Review of a minibinder against Tilletia tubulin-specific chaperone A

An isoleucine flanked by lysines and arginines marks this helical site on tubulin-specific chaperone A from Tilletia. All structures and outcomes described here were computed rather than measured, and real binding may differ.

The target sequence, possibly one domain of the protein: MSANILRQLKIKTGVVSRLIKEETSYEKEAEKQEAHIQSLIQKGEDEWTINKQKQVLKESRDMIPDTTRRLTAAVSDLELVLEGLDEEASQSNEAQAARETLKEAAKARQEAGGPSAE

The starting binder: GKLDFRAYEGPPDEDYSRVIEVYRGDGLAMVILYNKKGKLDEIFPDEEFLEKYFTEEEQEELVKRVIELYKNGKDSPEEVKKVFEEV

The binder began with its strands against target Ile11, Val15 and Arg18, and its loops reaching target Arg7, Lys10, Arg69 and Arg70. Each step made changes to the template, meaning the best binder up to that point.

Step 1 was Glu14Gln + Glu21Ile. Binder Glu14 had formed a salt bridge with target Lys10, while Glu21 lay against target Val15 and paired with Arg18. Once these changes were introduced, predicted binding became weaker. No reliable pose emerged, but removing acids from a basic surface was a plausible cause.

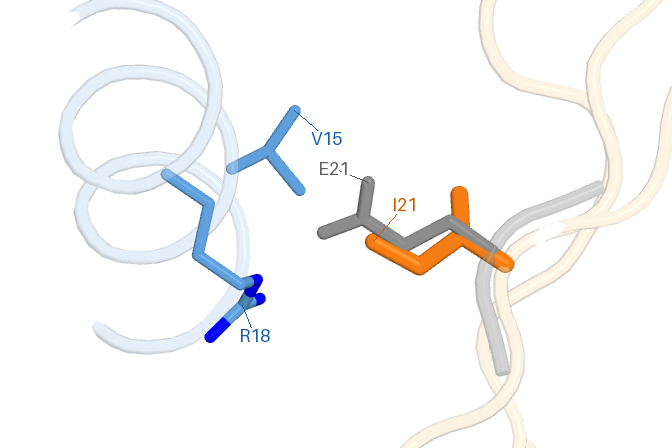
Glu21Ile laid onto the earlier pose near target Val15 and Arg18, with the old side chain gray, the new one orange and target residues blue. These views use one predicted model apiece and draw its polar contacts as dashes; the discussion ignores those that don't recur across predictions.

Step 2, Asp26Gln + Phe44Leu, replaced a loop acid paired with target Arg69 and a strand residue resting on target Ile11. The predicted binding verdict was steady, and the template stayed. In a shifted pose, Gln26 lay against target Arg69 and hydrogen-bonded to the backbone of Arg70, while Leu44 met target Arg7 and Ile11. New contacts apparently offset the lost salt bridges.

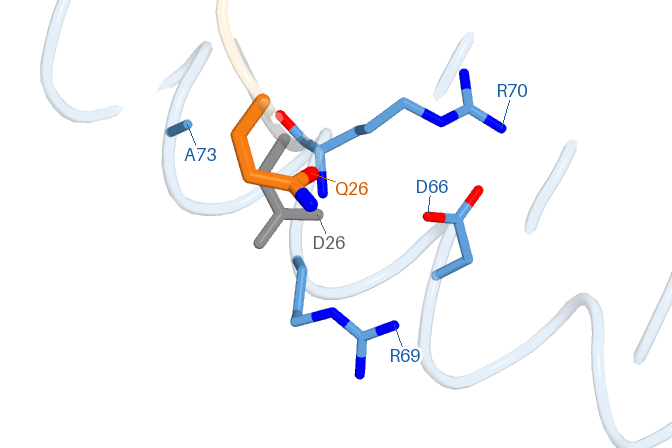
Asp26Gln beside target Asp66, Arg69 and Arg70.

Step 3 was Val19His + Glu42Trp. Binder Val19 had leaned on target Arg18, and Glu42 had paired with target Arg7. If tested, this variant would be expected to fall behind the template. Its placement was uncertain, and either added bulk or the lost charge pair could have been responsible.

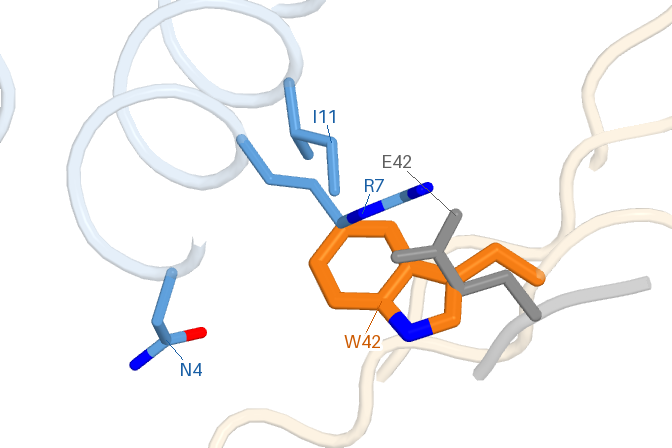
Glu42Trp near target Arg7 and Ile11.

Step 4, Glu14Val + Tyr16Asp, altered a loop where Glu14 had paired with target Lys10 and Tyr16 had hydrogen-bonded to target Arg18. With both in place, the design became a weaker binder in the prediction, with no dependable pose. As in step 1, losing Glu14 may have mattered, though it was never changed alone.

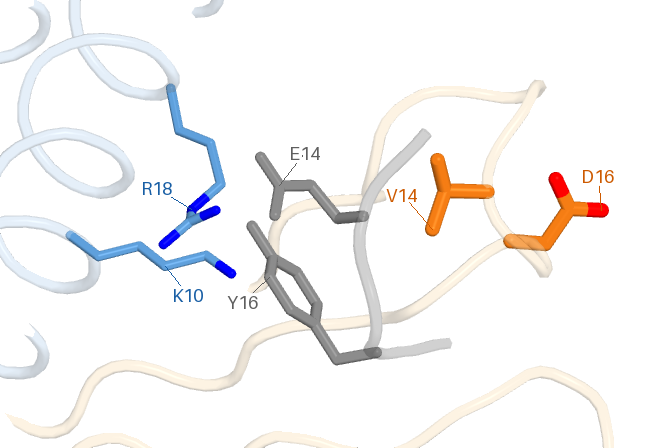
Glu14Val + Tyr16Asp laid onto the earlier pose near target Lys10 and Arg18.

Step 5 was Gly25Lys + Asp26Leu. The glycine backbone had hydrogen-bonded to target Arg70, next to the aspartate's salt bridge with target Arg69. Computed binding worsened, and the pose was unresolved. A lysine may have been repelled by these arginines, or the loop may have needed glycine's flexibility.

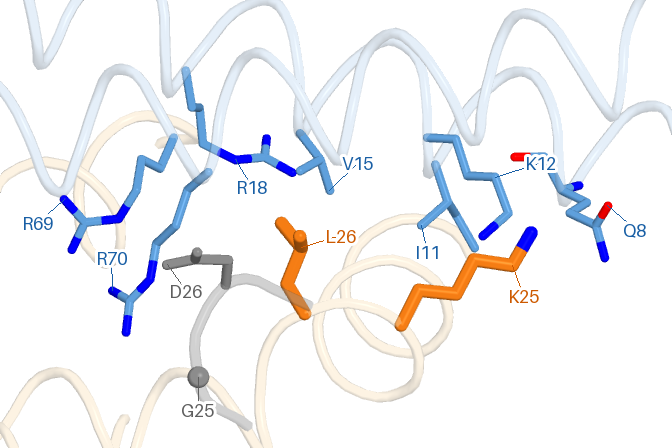
Gly25Lys + Asp26Leu laid onto the earlier pose, with target residues including Arg69 and Arg70.

Step 6 was Phe44Tyr + Pro45Leu, in the fourth strand. Phe44 had rested on target Ile11, while Pro45 had no lasting target contact. In a test, this variant would be expected to come out far ahead, and it became the template. Tyr44 lay against target Ile11 and Lys12, and Leu45 still made no consistent contact. The pose shifted, bringing binder Tyr8 to target Asp66 and Arg70 and binder Pro11 to target Arg18, while binder Asp4 and Arg6 lost their salt bridges. Tyrosine kept an aromatic face on the isoleucine, and removing proline may have relaxed the strand, but neither change could be credited alone.

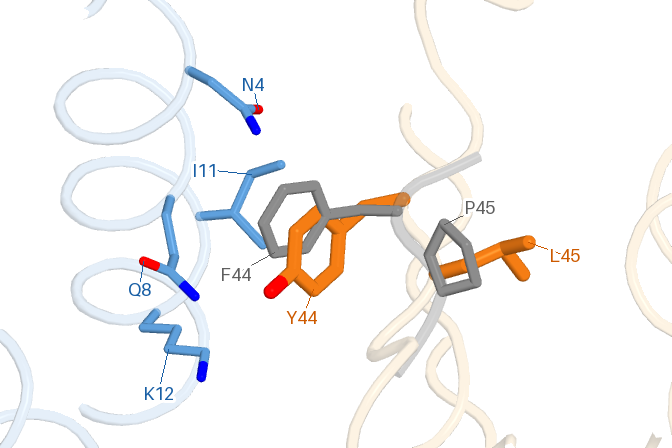
Phe44Tyr + Pro45Leu near target Gln8, Ile11 and Lys12.

Step 7, Leu33Asn + Tyr44Glu, replaced residues covering target Ile11, the tyrosine also reaching Lys12. Once they were changed, modelled binding became much weaker. Asn33 only grazed target Ile11, although Glu44 lay against it and Arg7. Polar side chains probably made a poor cover for this hydrophobic spot.

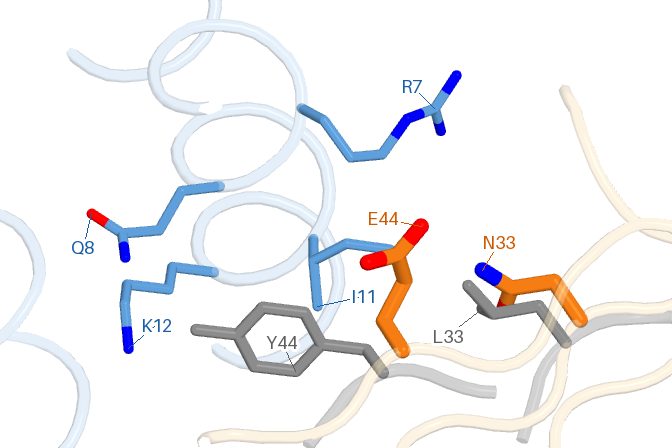
Leu33Asn + Tyr44Glu near target Arg7, Ile11 and Lys12.

Step 8 was Asp26Ala + Asp46Glu. Binder Asp26 had paired with target Arg69, and Asp46 with target Lys12, close to the like charge of target Asp77. The predicted verdict was improved binding, and both changes joined the template. Ala26 nestled against target Arg69 and Arg70, while Glu46 kept the same neighbours. A methyl group may have fitted the arginine stems better, or the longer acid may have reached its lysine more easily.

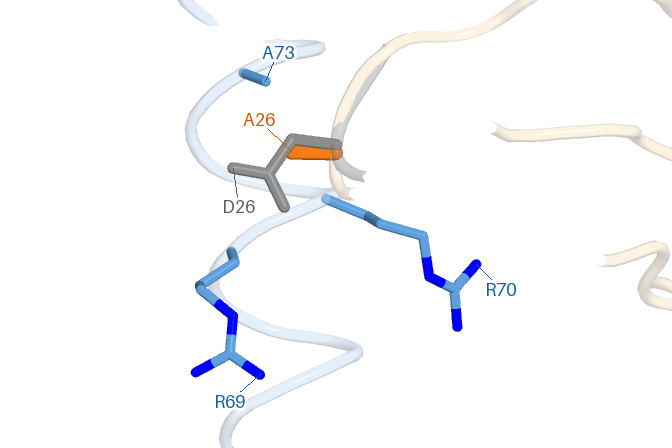
Asp26Ala beside target Arg69, Arg70 and Ala73.

Step 9 was Glu21Lys + Ala26Tyr. Binder Glu21 had paired with target Arg18 near target Glu22, and Ala26 had touched target Arg69 and Arg70. If tested, the variant would be expected to trail the template badly. Lys21 paired with target Glu22 instead, and Tyr26 hydrogen-bonded to target Asp66 and Arg69, while binder Tyr8 lost its bond to Asp66. The new contacts seemingly displaced more useful ones.

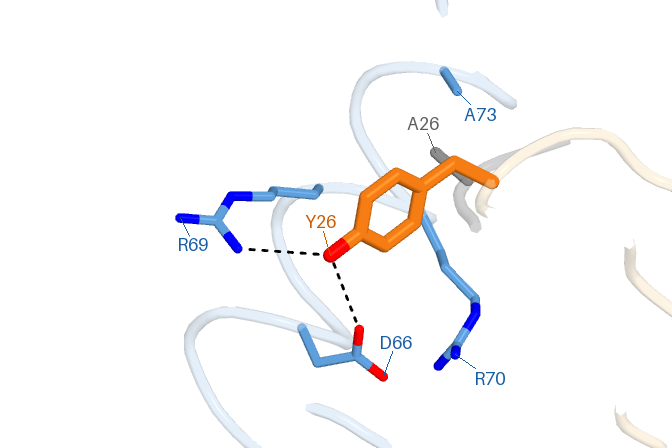
Ala26Tyr beside target Asp66, Arg69 and Arg70.

Step 10, Pro12Phe + Glu42Asp, changed a proline that brushed target Lys21 and the acid paired with target Arg7. With these introduced, predicted binding became weaker. Phe12 lay on target Arg18 and made a backbone hydrogen bond to Lys21, and Asp42 kept its salt bridge. Binder Tyr8, however, left target Asp66 and Arg70 for Glu22, a rearrangement that may have outweighed the gains.

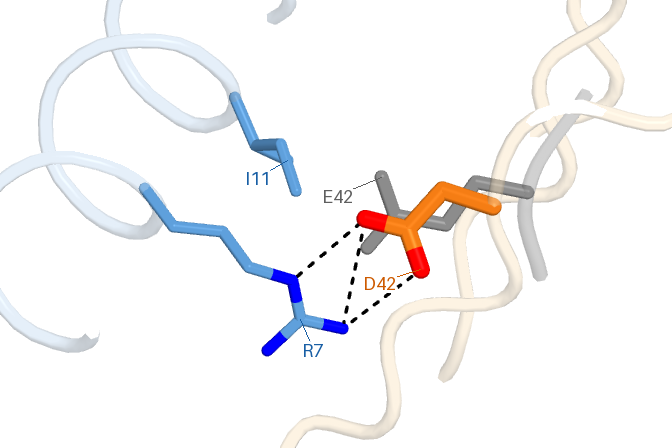
Glu42Asp near target Arg7 and Ile11.

Step 11 was Val19Gln + Val31Gln, at strand positions that had rested on target Arg18 and Ile11 respectively. The computed verdict was much worse binding. No trustworthy pose was available to explain it, though valine suits both strands and nonpolar contacts better than glutamine does.

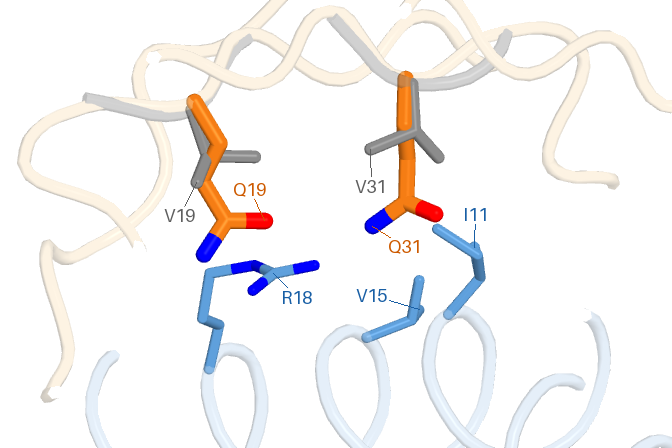
Val19Gln + Val31Gln laid onto the earlier pose near target Ile11, Val15 and Arg18.

Step 12 was Pro11Glu + Glu21Asp. Binder Pro11 had lain against target Arg18, Lys21 and Glu22, and binder Glu21 had paired with that arginine. A test would be expected to place this variant level with the template, which was retained. Glu11 made only glancing contact, but Asp21 kept the salt bridge and binder Leu28 gained contact with target Val15. Charge seemed to matter more than length at binder position 21.

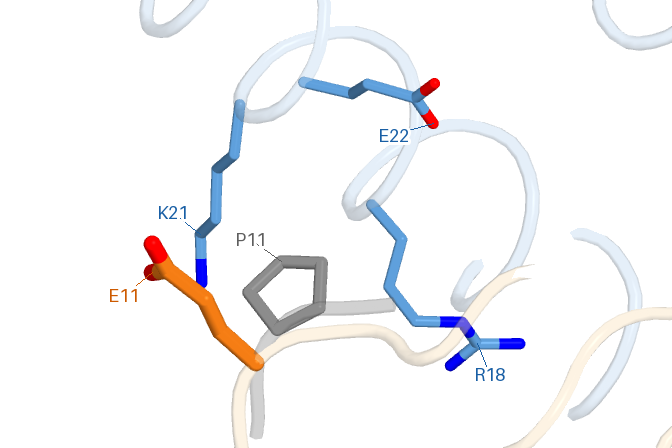
Pro11Glu near target Arg18, Lys21 and Glu22.

Step 13, Tyr23Glu + Val31Trp, replaced a ring lying on target Arg70 and a valine on target Ile11. Once both were made, the design became a far weaker binder by prediction and could not be placed reliably. Tryptophan may have crowded the isoleucine, and glutamate lacked a flat face to offer the arginine.

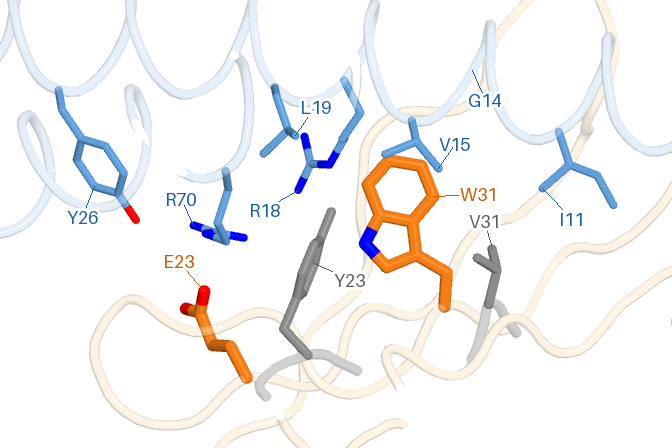
Tyr23Glu + Val31Trp with target Ile11, Val15, Arg18 and Arg70.

Step 14 was Asp13Trp + Asp15Ser. These loop acids had formed salt bridges with target Arg18 and Lys10 respectively. Predicted binding worsened. Trp13 settled on target Ile11, Gly14 and Val15, Ser15 scarcely reached target Lys10, and binder Tyr8 and Pro11 lost contacts. The added hydrophobic contact apparently did not repay these losses.

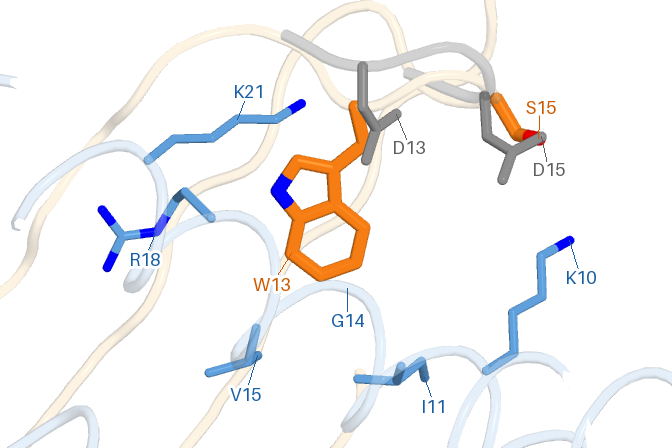
Asp13Trp + Asp15Ser near target Lys10, Ile11, Val15 and Arg18.

Step 15, Asp15Glu + Glu42Asp, altered the acids paired with target Lys10 and Arg7. If tested, it would be expected to match the template, and it was not carried forward. Both salt bridges survived, suggesting that either acid could serve. This also pointed toward Pro12Phe as the likelier cause of the loss in step 10.

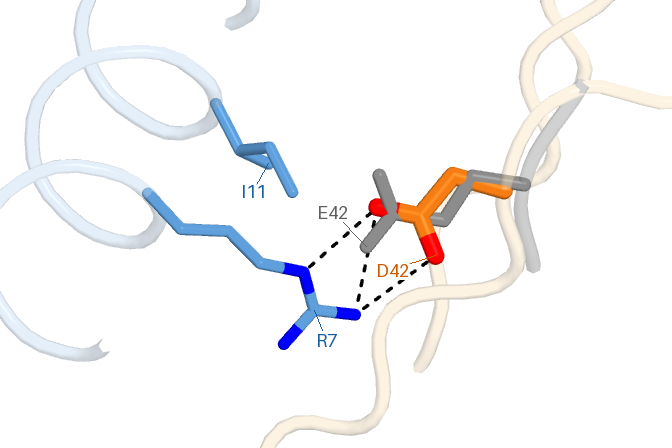
Glu42Asp beside target Arg7 and Ile11.

Step 16 was Tyr44Arg + Glu46Lys. Tyr44 had covered target Ile11, and Glu46 had paired with target Lys12 near Asp77. The modelled verdict was sharply worsened binding, with no settled pose. Positive charges were probably unwelcome beside target Arg7 and Lys12, and the aromatic cover was gone too.

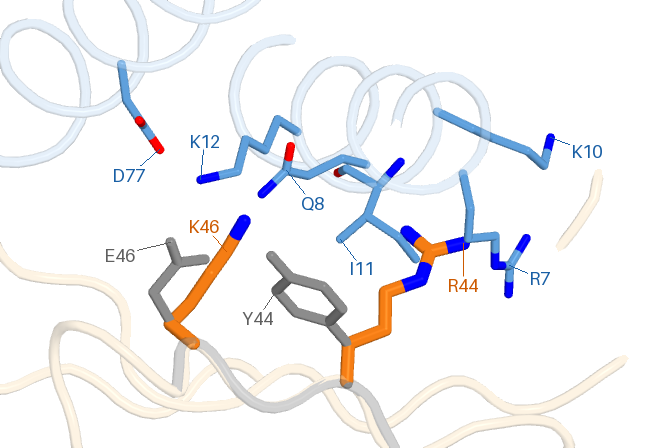
Tyr44Arg + Glu46Lys laid onto the earlier pose near target Arg7, Ile11, Lys12 and Asp77.

Step 17, Tyr23Glu + Val31Lys, again changed the residues resting on target Arg70 and Ile11. This variant would be expected to come out far behind the template, and its pose was undetermined. Burying a charge against isoleucine would be costly, but Tyr23Glu, shared with step 13, could also have explained both results.

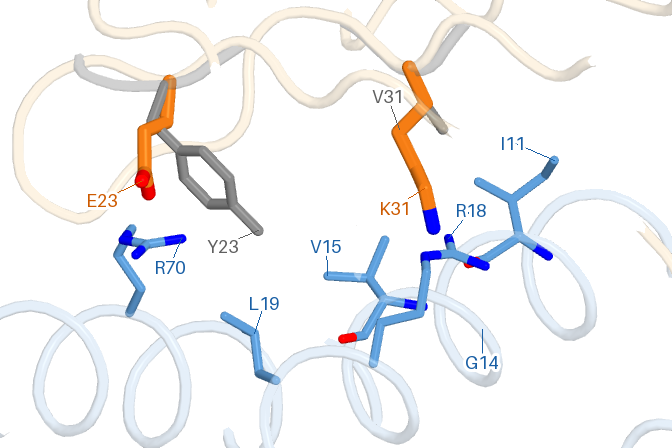
Tyr23Glu + Val31Lys laid onto the earlier pose, with target Ile11, Val15 and Arg70.

Step 18 was Pro11Thr + Pro12Ser. Binder Pro11 had contacted target Arg18, Lys21 and Glu22, while Pro12 had skimmed that lysine. With both replaced, predicted binding became neither tighter nor weaker, and the template stayed. Thr11 touched the target only lightly and Ser12 made no lasting contact, so the prolines probably contributed little.

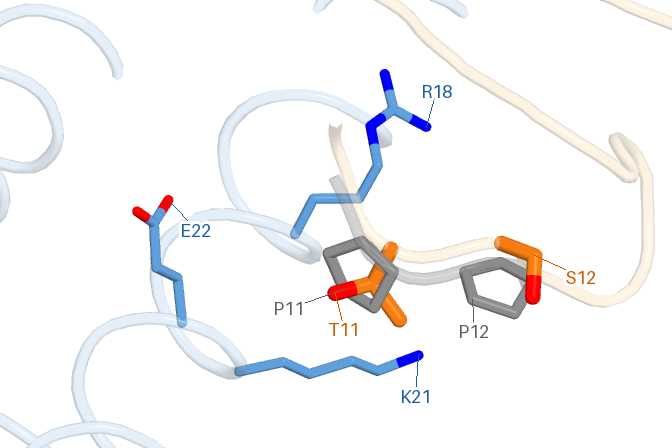
Pro11Thr + Pro12Ser near target Arg18, Lys21 and Glu22.

Step 19 was Ala26Phe + Glu46Trp. Ala26 had sat against target Arg69 and Arg70, and Glu46 had paired with target Lys12. The predicted verdict was worse binding. Phe26 touched the same arginines, while Trp46 lay on target Lys12 and Val15 and hydrogen-bonded to Asp77. The lost salt bridge or the extra bulk may have been the cost.

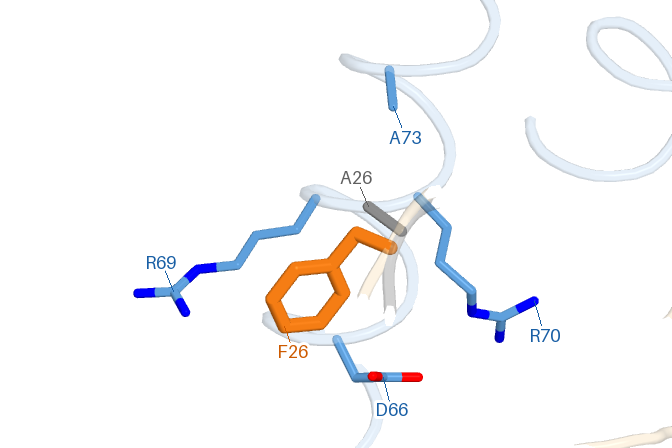
Ala26Phe beside target Asp66, Arg69 and Arg70.

The best design was the template from step 8, carrying Asp26Ala + Phe44Tyr + Pro45Leu + Asp46Glu. It was predicted to bind far better than the start, with a confidently modelled interface.

Its sequence: GKLDFRAYEGPPDEDYSRVIEVYRGAGLAMVILYNKKGKLDEIYLEEEFLEKYFTEEEQEELVKRVIELYKNGKDSPEEVKKVFEEV

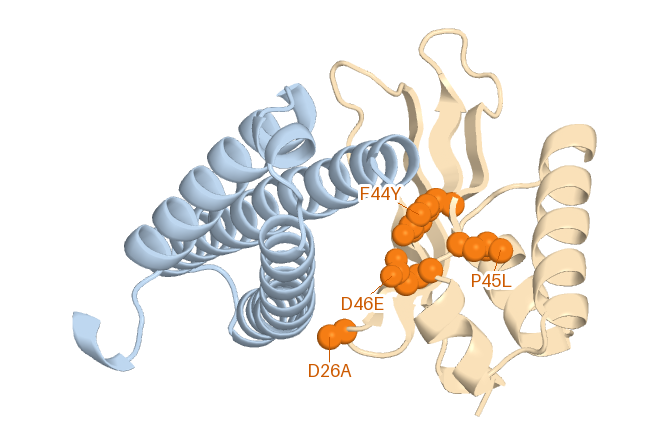
The whole final complex, with the target pale blue, the binder pale orange and side chains that differ from the start as orange spheres.

The predictions favored a hydrophobic cover for target Ile11, supplied by binder Val31, Leu33 and Tyr44, with the largest gain coming when Tyr44 and Leu45 arrived together. Around that cover they favored acids facing the target's bases: binder position 42 for Arg7, 15 for Lys10, 46 for Lys12, and 13 and 21 for Arg18. Either acid appeared acceptable at 15, 21 and 42. Target Arg70 was met by binder Tyr8, Tyr23 and a small Ala26, with Tyr8 also hydrogen-bonding to target Asp66.

Because changes came in pairs, these single-position preferences remained inferences. On that footing, the predictions favored avoiding strongly polar or charged residues over target Ile11, removal or reversal of the acids just named, loss of binder Val19 or Tyr23, and large aromatics at binder positions 12, 13, 26, 31, 42 and 46, even where they added contacts.